# Designing an antibody Fv against an oyster PDZ domain

An arginine projects from a strand in the middle of this site, offering a binder both a positive charge and a long stem to rest against. The target is a PDZ domain-containing protein from oysters (Ostreidae). Nothing here was tested at the bench: all structures and effects on binding are model predictions.

Target sequence: MATMNIQLNKQNVGEPWGFRLQGGQDFRQQLMIKKVQANSPCAGRLSPGDAVVGINNYNARELTHAQAQNLIRQSGNNLQLTVLRETI

Starting design: VH: EVQLVQSGAEVKKPGDSLKISCKGSGYTFENSEIGWVRQKPGKGLEWMGIIFPYDSDTRYSPSSLGQVSISVDKSISTAYLQWSSLKASDTAMYYCAREEYDGGGHYGVGVLGYWGQGTLVTVSS VL: QSVLTQPPSVSAAPGQKVTISCSGSNSLSADEYVSWYQQLPETAPKLLIYENNKRPSGIPDRFSGSKSGTSATLGITGLQTGDEADYYCGTEKYFDAVIVFGTGTKVTVL

In silico complex, binder last:
């Protein structure tokens, strides 16, 4: 497992980031990337199974699913995720 | 060309089981999610759920969870919608639909670019 | 379950323009794409607009879409009798793979 800071950028606020989230503190499960949509702002940068431990310098381990979504939406066109990724 | 061909109309009684099908062709079946949409007589479209055939990852609407089962058989490029015990309120047209994409999910999950012809299910005593 | 609100019906004479609204502050976010579907009588729905304002191949440019914040609009210009149908907006809550449809709008050509 390696810690990575992933920088995501999109051209306008109306564009979806294009990833699915699973888990959060309210589910007693690690917040993680479930799926990455092709041709999205996150394609090629996030991977399914990435554990999300930071959102724009906030510790994401204590966030509910809804709180994580809200923080992501507040980031505007630039989003930093800190993830734990399985190394090969 | 992409086609979704559904099984034929069904006339059933309350309590019957039923499994209807949706066969995809003209694309790589496991690469696109298949959703099910219900339309009760005279009513609007209601999303029931979606399945990703590659890994069978499935999401249900709140009204469908525990009421129906969505599944796939990748070997025959077919998705299914299944009831263990039909109710009269299950009378509806059922559509399967697939996301529109150019071989990699161009339109994204939840954009239903291709639709089956529908399966009318009538449940009456 | 969340729902997007549409007017129940709109009508106009042939050649005129109609617009159909789609809104819901709890059901549509600024970063969620809107799609539009046409359902002709006795037929399956057909994708008309995706990504707020884009047309699939084969959809004429008299169909247009727009979105501002939590509101979207479908425009139909040059109204024809063949446009008489039900129209639905839709969106995906992409974090959760949940699809929400609008309540539907019947377009009548006078």
């Amino acid at each position: 497992m390696a810690t990575m800071n992933i920088q995501l950028n999109k051209q306008n606020v109306g564009e979806p980031w294009g990833f699915r989230l699973q888990g959060g503190q309210d589910f007693r499960q690690q917040l993680m990337i479930k799926k990455v949509q092709a041709n999205s702002p996150c394609a090629g940068r996030l991977s399914p199974g990435d554990a999300v431990v930071g959102i724009n310098n906030y510790n994401a381990r204590e966030l509910t699913h809804a709180q994580a979504q809200n923080l992501i939406r507040q980031s505007g066109n630039n989003l930093q995720l800190t993830v734990l990724r399985e190394t090969i | 060309e992409v086609q979704l061909v559904q099984s034929g109309a069904e006339v059933k009684k309350p309590g019957d089981s039923l499994k209807i099908s949706c066969k995809g062709s003209g694309y790589t079946f496991e690469n696109s999610e298949i959703g099910w949409v219900r339309q009760k007589p005279g009513k609007g479209l209601e999303w029931m759920g979606i399945i990703f055939p590659y890994d069978s990852d499935t999401r249900y609407s709140p009204s469908s969870l525990g009421q129906v089962s969505i599944s796939v058989d990748k070997s025959i490029s077919t998705a299914y919608l299944q009831w263990s015990s039909l109710k009269a309120s299950d009378t509806a047209m059922y559509y399967c639909a697939r996301e529109e994409y150019d071989g990699g999910g161009h339109y994204g999950v939840g954009v239903l670019g291709y639709w089956g012809q529908g399966t009318l299910v009538t449940v009456s005593s | 379950q969340s729902v997007l609100t549409q007017p129940p019906s709109v009508s106009a004479a042939p050649g005129q323009k109609v617009t159909i609204s789609c809104s819901g502050s709890n059901s549509l976010s600024a970063d969620e794409y809107v799609s539009w579907y046409q359902q002709l009588p006795e037929t399956a729905p057909k994708l008309l607009i995706y990504e707020n304002n884009k047309r699939p191949s084969g959809i004429p440019d008299r169909f247009s879409g727009s979105k501002s914040g939590t509101s979207a609009t479908l425009g139909i210009t040059g109204l024809q009798t063949g446009d008489e149908a039900d129209y639905y907006c839709g969106t995906e809550k992409y974090f959760d793979a949940v699809i929400v449809f609008g309540t539907g709008t019947k377009v009548t050509v006078l």

Binder residues are marked VH or VL and numbered sequentially along each chain, without an antibody numbering scheme. Initially, that arginine, target Arg20, pairs with VH Glu33 and VL Glu92, while VL Phe95 lies between a target strand and helix. Each step alters the running best, which begins as the starting design.

## Step 1: VL Glu32Trp

With VL Glu32Trp, in CDR-L1, the design is predicted to bind far worse. The glutamate forms a salt bridge with Arg73 on the target helix, and the variant has no reliable bound structure. Tryptophan is neutral and much larger, so either lost charge or added bulk could be responsible.

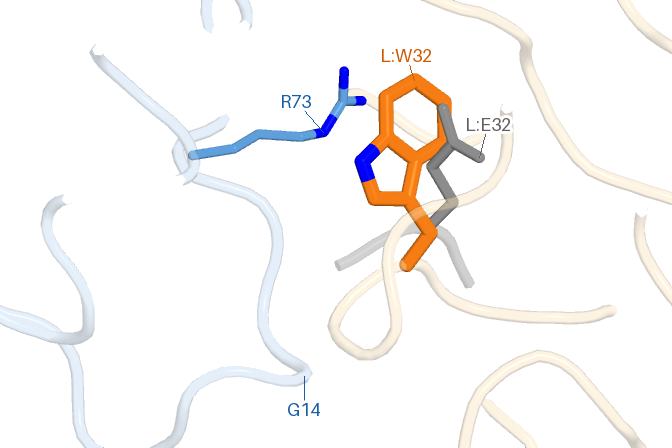
VL Glu32Trp overlaid on the earlier pose near target Gly14 and Arg73, with the old side chain gray, the new one orange and target residues blue. Throughout, dashed lines are the polar contacts of just the one model drawn; the text follows the consensus of the predictions, so the two can differ.

## Step 2: VH Gly108Pro

The CDR-H3 change VH Gly108Pro is far inferior by the score. The glycine has no persistent target contact, so lost contacts do not explain why the binding mode becomes uncertain. Proline may forbid a loop shape that glycine allows.

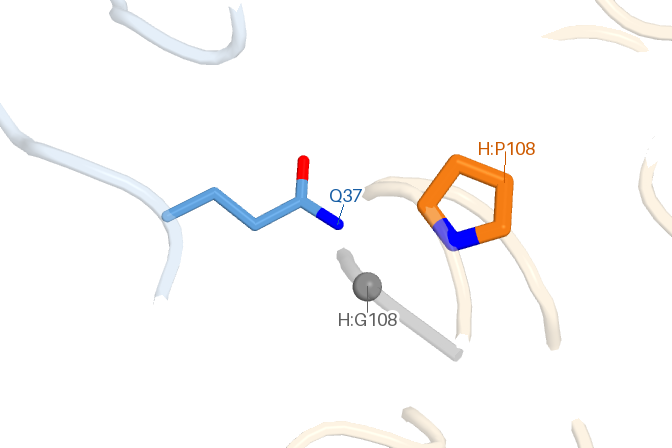
VH Gly108Pro overlaid on the earlier pose near target Gln37.

## Step 3: VL Phe95Tyr

VL Phe95Tyr is expected to give a much weaker binder. This CDR-L3 phenylalanine nestles among target Phe19, Leu21, Gln69, Ile72 and Arg73, and its backbone hydrogen-bonds to that of Leu21. The variant cannot be placed with confidence, suggesting that this largely nonpolar pocket has neither room nor a partner for an added hydroxyl.

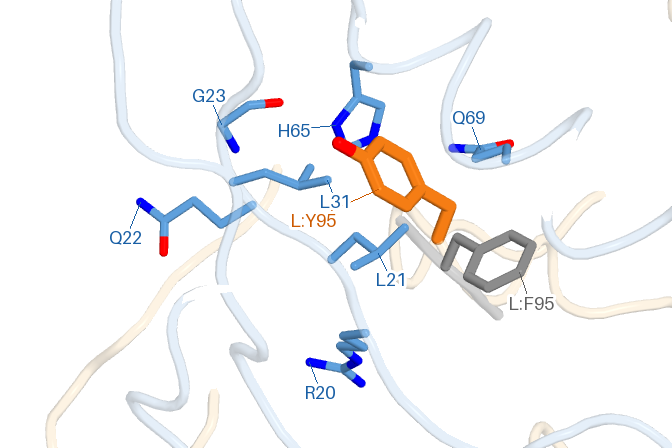
VL Phe95Tyr overlaid on the earlier pose near target Leu21, His65 and Gln69.

## Step 4: VL Glu32Asp/Asp96Leu

Together, VL Glu32Asp/Asp96Leu make predicted binding far worse. VL Glu32 pairs with target Arg73, while VL Asp96 hydrogen-bonds to target His65 and Gln69. No dependable complex emerges for the variant. The shorter acid may not reach, and leucine's side chain cannot hydrogen-bond, but these effects are not separated.

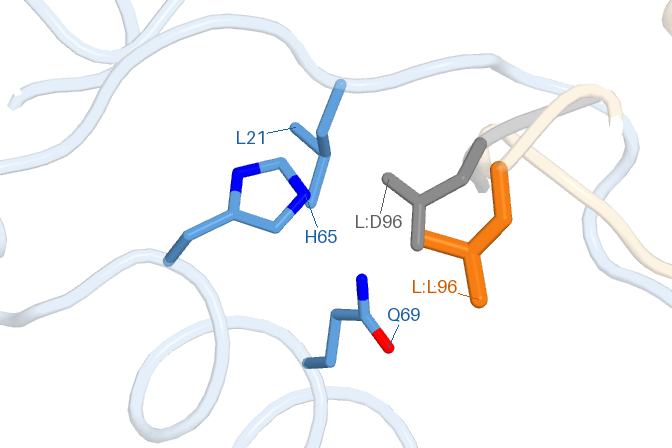
VL Asp96Leu overlaid on the earlier pose near target Leu21, His65 and Gln69.

## Step 5: VH Glu33Asp/Phe52Tyr

The design with VH Glu33Asp/Phe52Tyr is predicted to bind better and becomes the running best. In CDR-H1, the shorter acid keeps the salt bridges to target Arg20 and Lys35. In CDR-H2, tyrosine rests against Lys35, which phenylalanine only grazes. Nearby, VH Asp55 gains a salt bridge to target Lys34, and VH Asp57 settles against the same lysine. The loops seem to fit this basic strand more closely, though neither change can be credited alone.

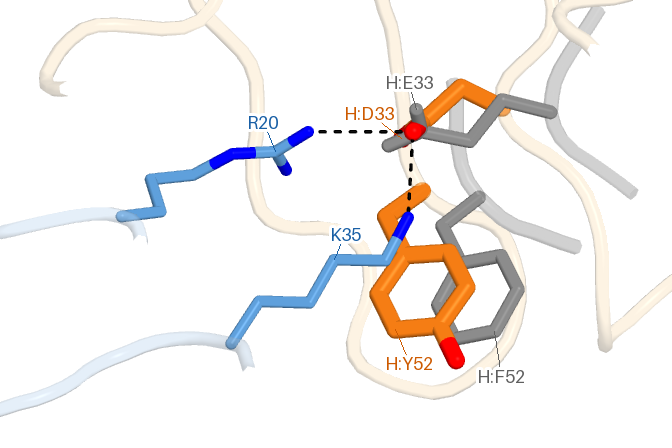
VH Glu33Asp/Phe52Tyr with target Arg20 and Lys35.

## Step 6: VH Asp55Asn/VL Ser29Asp

A much weaker binder is expected from VH Asp55Asn/VL Ser29Asp. Asparagine removes the charge that pairs with target Lys34, while aspartate replaces a serine that only brushes target Arg73. An extra acid near an arginine looks attractive, yet the combination has no convincing pose, and either change could be the cause.

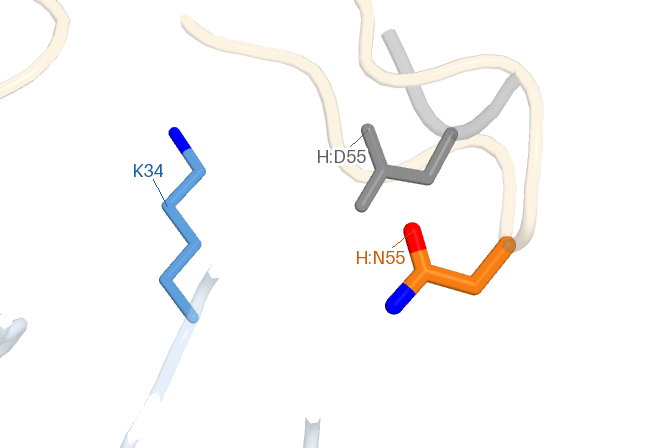
VH Asp55Asn with target Lys34.

## Step 7: VH Tyr52Asp/Tyr101Met

VH Tyr52Asp/Tyr101Met is inferior by the score. VH Asp52 exchanges ring packing for a salt bridge to target Lys35, and methionine retains little of VH Tyr101's contact with target Gln37. The bridge to target Lys34 also passes from VH Asp55 to VH Asp57. An additional ion pair evidently does not guarantee a gain when packing is lost.

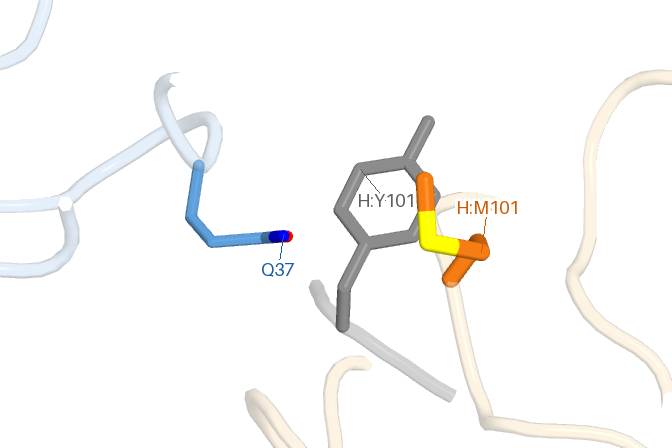
VH Tyr101Met near target Gln37, with the old binder overlaid on the new pose.

## Step 8: VH Tyr101Phe

VH Tyr101Phe is superior by the score and is carried forward in the running best. The CDR-H3 tyrosine leans on target Gln37, whereas phenylalanine has no lasting target contact. Elsewhere, VH Arg59 gains a hydrogen bond to the backbone of target Leu21. The local contacts do not explain the benefit, which may come indirectly from a small shift in how the binder sits.

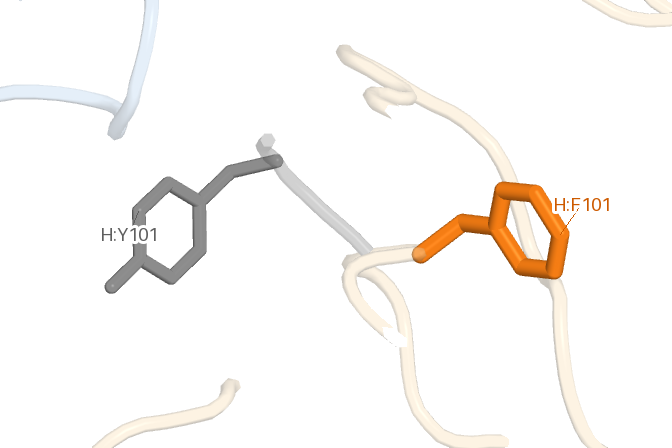
VH Tyr101Phe, with the old binder overlaid on the new pose and no target residue close enough to draw.

## Step 9: VL Asp31Gly/Tyr94Leu

Predicted binding is far worse with VL Asp31Gly/Tyr94Leu. In the running best, VL Asp31 lies against target Arg73 in a salt bridge, and VL Tyr94 covers target Pro16, Trp17 and Gly18, hydrogen-bonding to the Trp17 backbone. The variant docks differently, with leucine against target Phe27 and His65. Removing both side chains probably releases the original orientation.

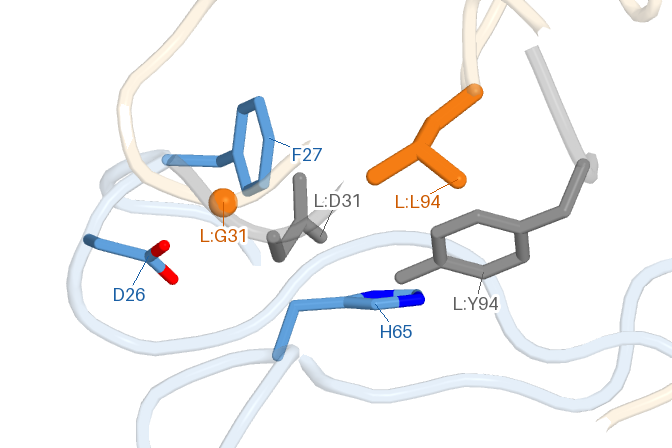
VL Asp31Gly/Tyr94Leu near target Asp26, Phe27 and His65, with the old binder overlaid on the new pose.

## Step 10: VL Asp31Asn/Tyr94Trp

At the same positions, VL Asp31Asn/Tyr94Trp is far inferior by the score. The binder again shifts: asparagine leaves target Arg73 to skim Asp26, and tryptophan meets target Phe27 instead of the Pro16 loop. Keeping one residue polar and the other aromatic appears insufficient.

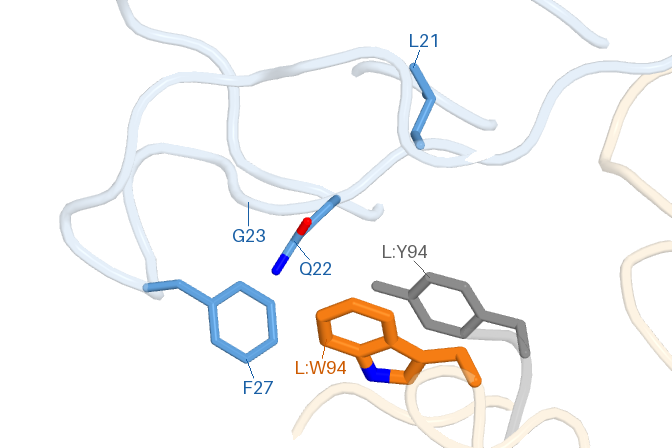
VL Tyr94Trp near target Leu21, Gln22 and Phe27, with the old binder overlaid on the new pose.

## Step 11: VL Tyr94Gln

The single change VL Tyr94Gln is expected to yield a much weaker binder. Glutamine preserves contact with target Pro16 and the hydrogen bond to the Trp17 backbone, but loses packing against Trp17 and Gly18. VH Arg59 also withdraws from target Arg20. Since the hydrogen bond survives, the ring's broad, flat surface is probably what matters.

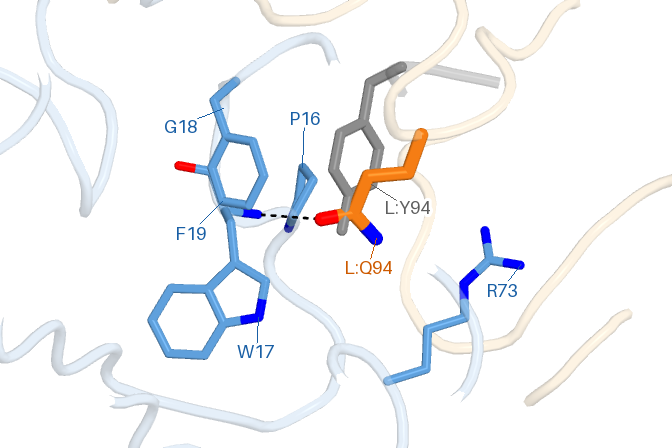
VL Tyr94Gln with target Pro16, Trp17 and Gly18.

## Step 12: VH Asp33Tyr/VL Phe95Thr

By the score, VH Asp33Tyr/VL Phe95Thr is far inferior. Tyrosine cannot replace the salt bridges to target Arg20 and Lys35, and threonine is probably too small for the pocket lined by target Phe19, Leu21 and Ile72. No reliable complex is found, and each change's share is unknown.

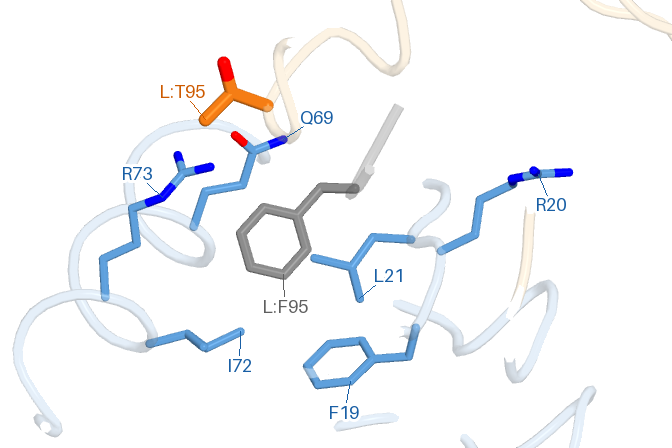
VL Phe95Thr overlaid on the earlier pose near target Phe19, Leu21 and Ile72.

## Step 13: VL Tyr33His

After VL Tyr33His, the design is predicted to bind much worse. This CDR-L1 tyrosine lies against target Glu15 and Pro16; with histidine, the binder's placement becomes uncertain. Aromatic rings often stack well on proline, and the smaller, more polar imidazole may cover it less effectively.

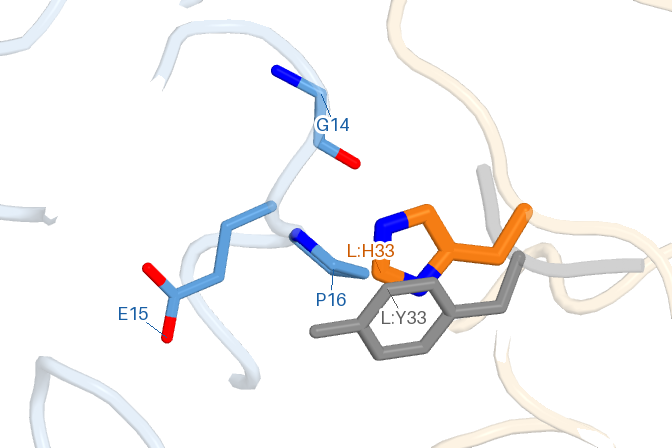
VL Tyr33His overlaid on the earlier pose near target Gly14, Glu15 and Pro16.

## Step 14: VH Tyr52Ser/Arg59Pro

The CDR-H2 pair VH Tyr52Ser/Arg59Pro is expected to make a far weaker binder. Serine scarcely reaches target Lys35. Proline loses the arginine's hydrogen bond to the target Leu21 backbone and its packing against target Arg20, while the VH Glu99 salt bridge to Arg20 also disappears. Lost contacts and a backbone constrained by proline could both contribute.

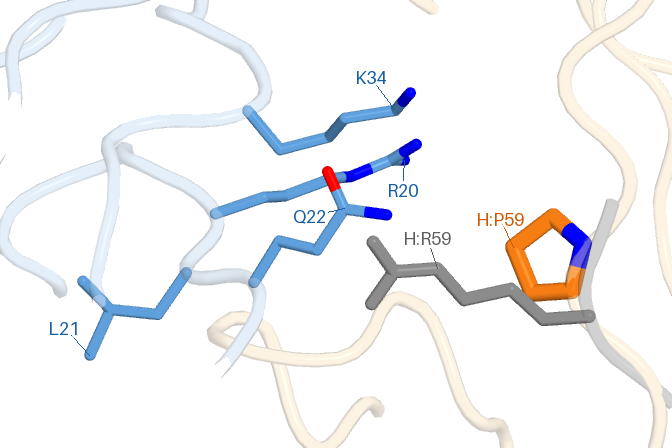
VH Arg59Pro with target Arg20, Leu21, Gln22 and Lys34.

## Step 15: VH Glu100Tyr/VL Tyr33Asp

VH Glu100Tyr/VL Tyr33Asp is predicted to bind far worse. VH Glu100 makes only glancing contact with target Gln37, whereas VL Tyr33 covers target Glu15 and Pro16. The variant lacks a trustworthy pose. Trading that ring for an acid beside Glu15 is a plausible cause, although the new CDR-H3 tyrosine may also interfere.

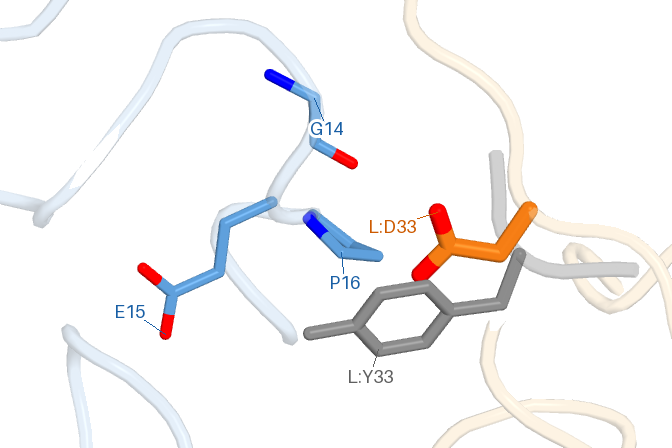
VL Tyr33Asp overlaid on the earlier pose near target Gly14, Glu15 and Pro16.

## Step 16: VL Ser29Gln/Glu92Gln

The combination VL Ser29Gln/Glu92Gln is far inferior by the score. VL Gln29 makes fuller contact with target Arg73 than serine does, but neutral VL Gln92 gives up the salt bridge to target Arg20. VH Arg59 also loses its hold on target Arg20 and Leu21. The acid may help the two arginines tolerate each other's charge.

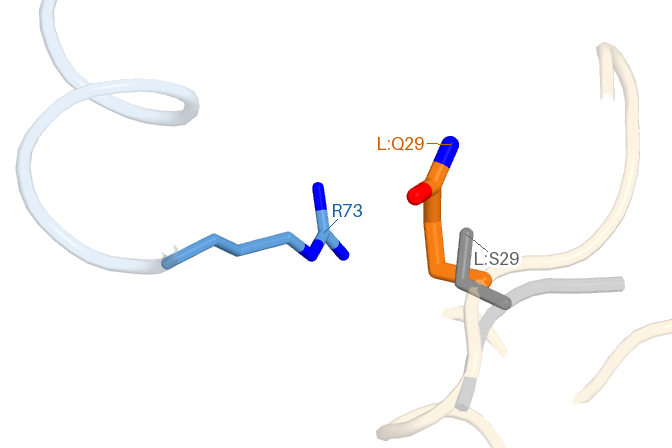
VL Ser29Gln with target Arg73.

## Step 17: VH Arg59Asn

A weaker binder is expected with VH Arg59Asn. The change removes a positive charge close to target Arg20, but also the packing there and the hydrogen bond to target Leu21, leaving asparagine without a steady partner. VH Asp57 takes over the bridges to target Lys34 and Lys35 from VH Asp55 and VH Asp33. The arginine's contacts apparently outweigh its repulsion.

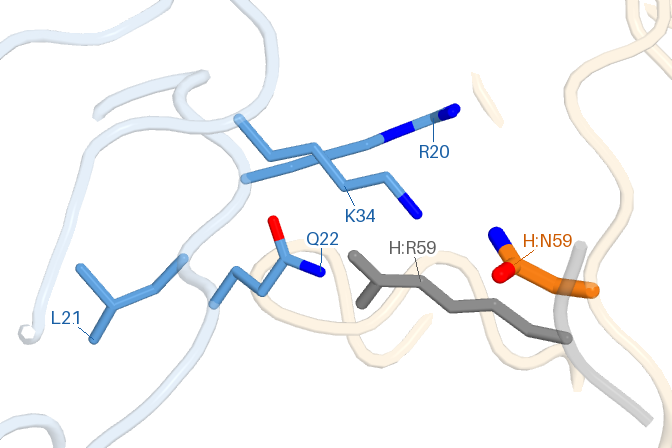
VH Arg59Asn with target Arg20, Leu21, Gln22 and Lys34.

## Step 18: VL Glu32Tyr

With VL Glu32Tyr, predicted binding is much worse. The salt bridge to target Arg73 is lost and the binder reorients, its tyrosine just grazing target Phe27. As with tryptophan, a neutral ring seems a poor substitute for this acid.

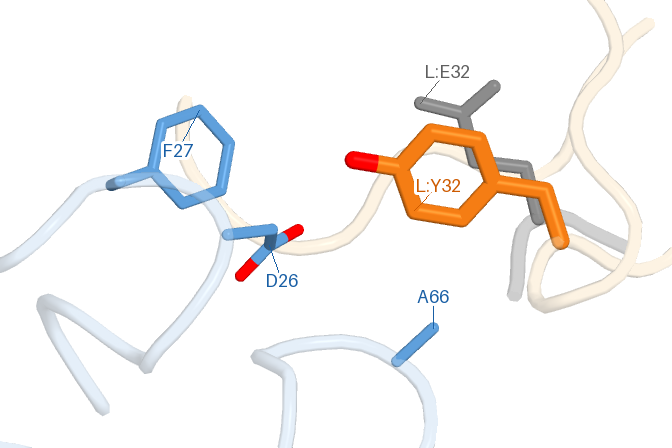
VL Glu32Tyr near target Asp26, Phe27 and Ala66, with the old binder overlaid on the new pose.

## The final design

The overall best is the design from step 8, carrying VH Glu33Asp/Phe52Tyr/Tyr101Phe with VL unchanged. It is predicted to bind far better than the start, through a confidently modelled interface.

Final sequence: VH: EVQLVQSGAEVKKPGDSLKISCKGSGYTFENSDIGWVRQKPGKGLEWMGIIYPYDSDTRYSPSSLGQVSISVDKSISTAYLQWSSLKASDTAMYYCAREEFDGGGHYGVGVLGYWGQGTLVTVSS VL: QSVLTQPPSVSAAPGQKVTISCSGSNSLSADEYVSWYQQLPETAPKLLIYENNKRPSGIPDRFSGSKSGTSATLGITGLQTGDEADYYCGTEKYFDAVIVFGTGTKVTVL

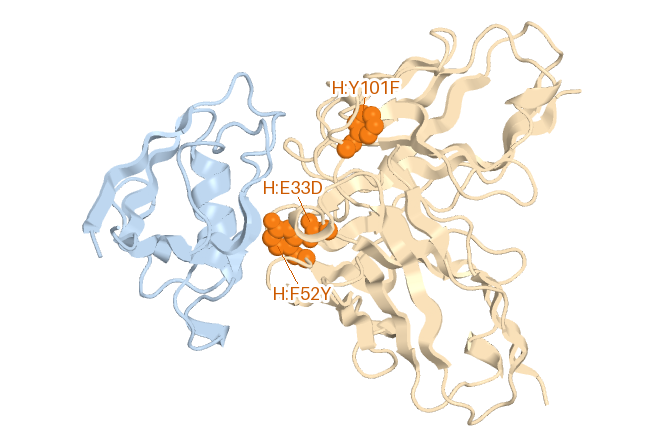
The final complex, with the target pale blue, the binder pale orange and side chains that differ from the start as orange spheres.

## What this target wants from a binder

The predictions favor three aromatic residues: VL Phe95 in the pocket between strand and helix, and VL Tyr33 and VL Tyr94 on the loop around target Pro16.

Around them, the favored design matches basic target residues with acids. VL Asp31 and VL Glu32 meet Arg73; VH Asp33, VH Glu99 and VL Glu92 surround Arg20; and VH Asp55 pairs with Lys34. Aspartate at VH 33 and tyrosine at VH 52 are favored as a pair beside target Lys35. Arginine suits VH 59, where it reaches the target backbone, and phenylalanine is preferred to tyrosine at VH 101 despite making no steady contact.

The predictions argue against neutralizing the bridging acids, adding a hydroxyl to VL Phe95, replacing the two VL tyrosines with smaller polar residues, or putting proline at VH 108.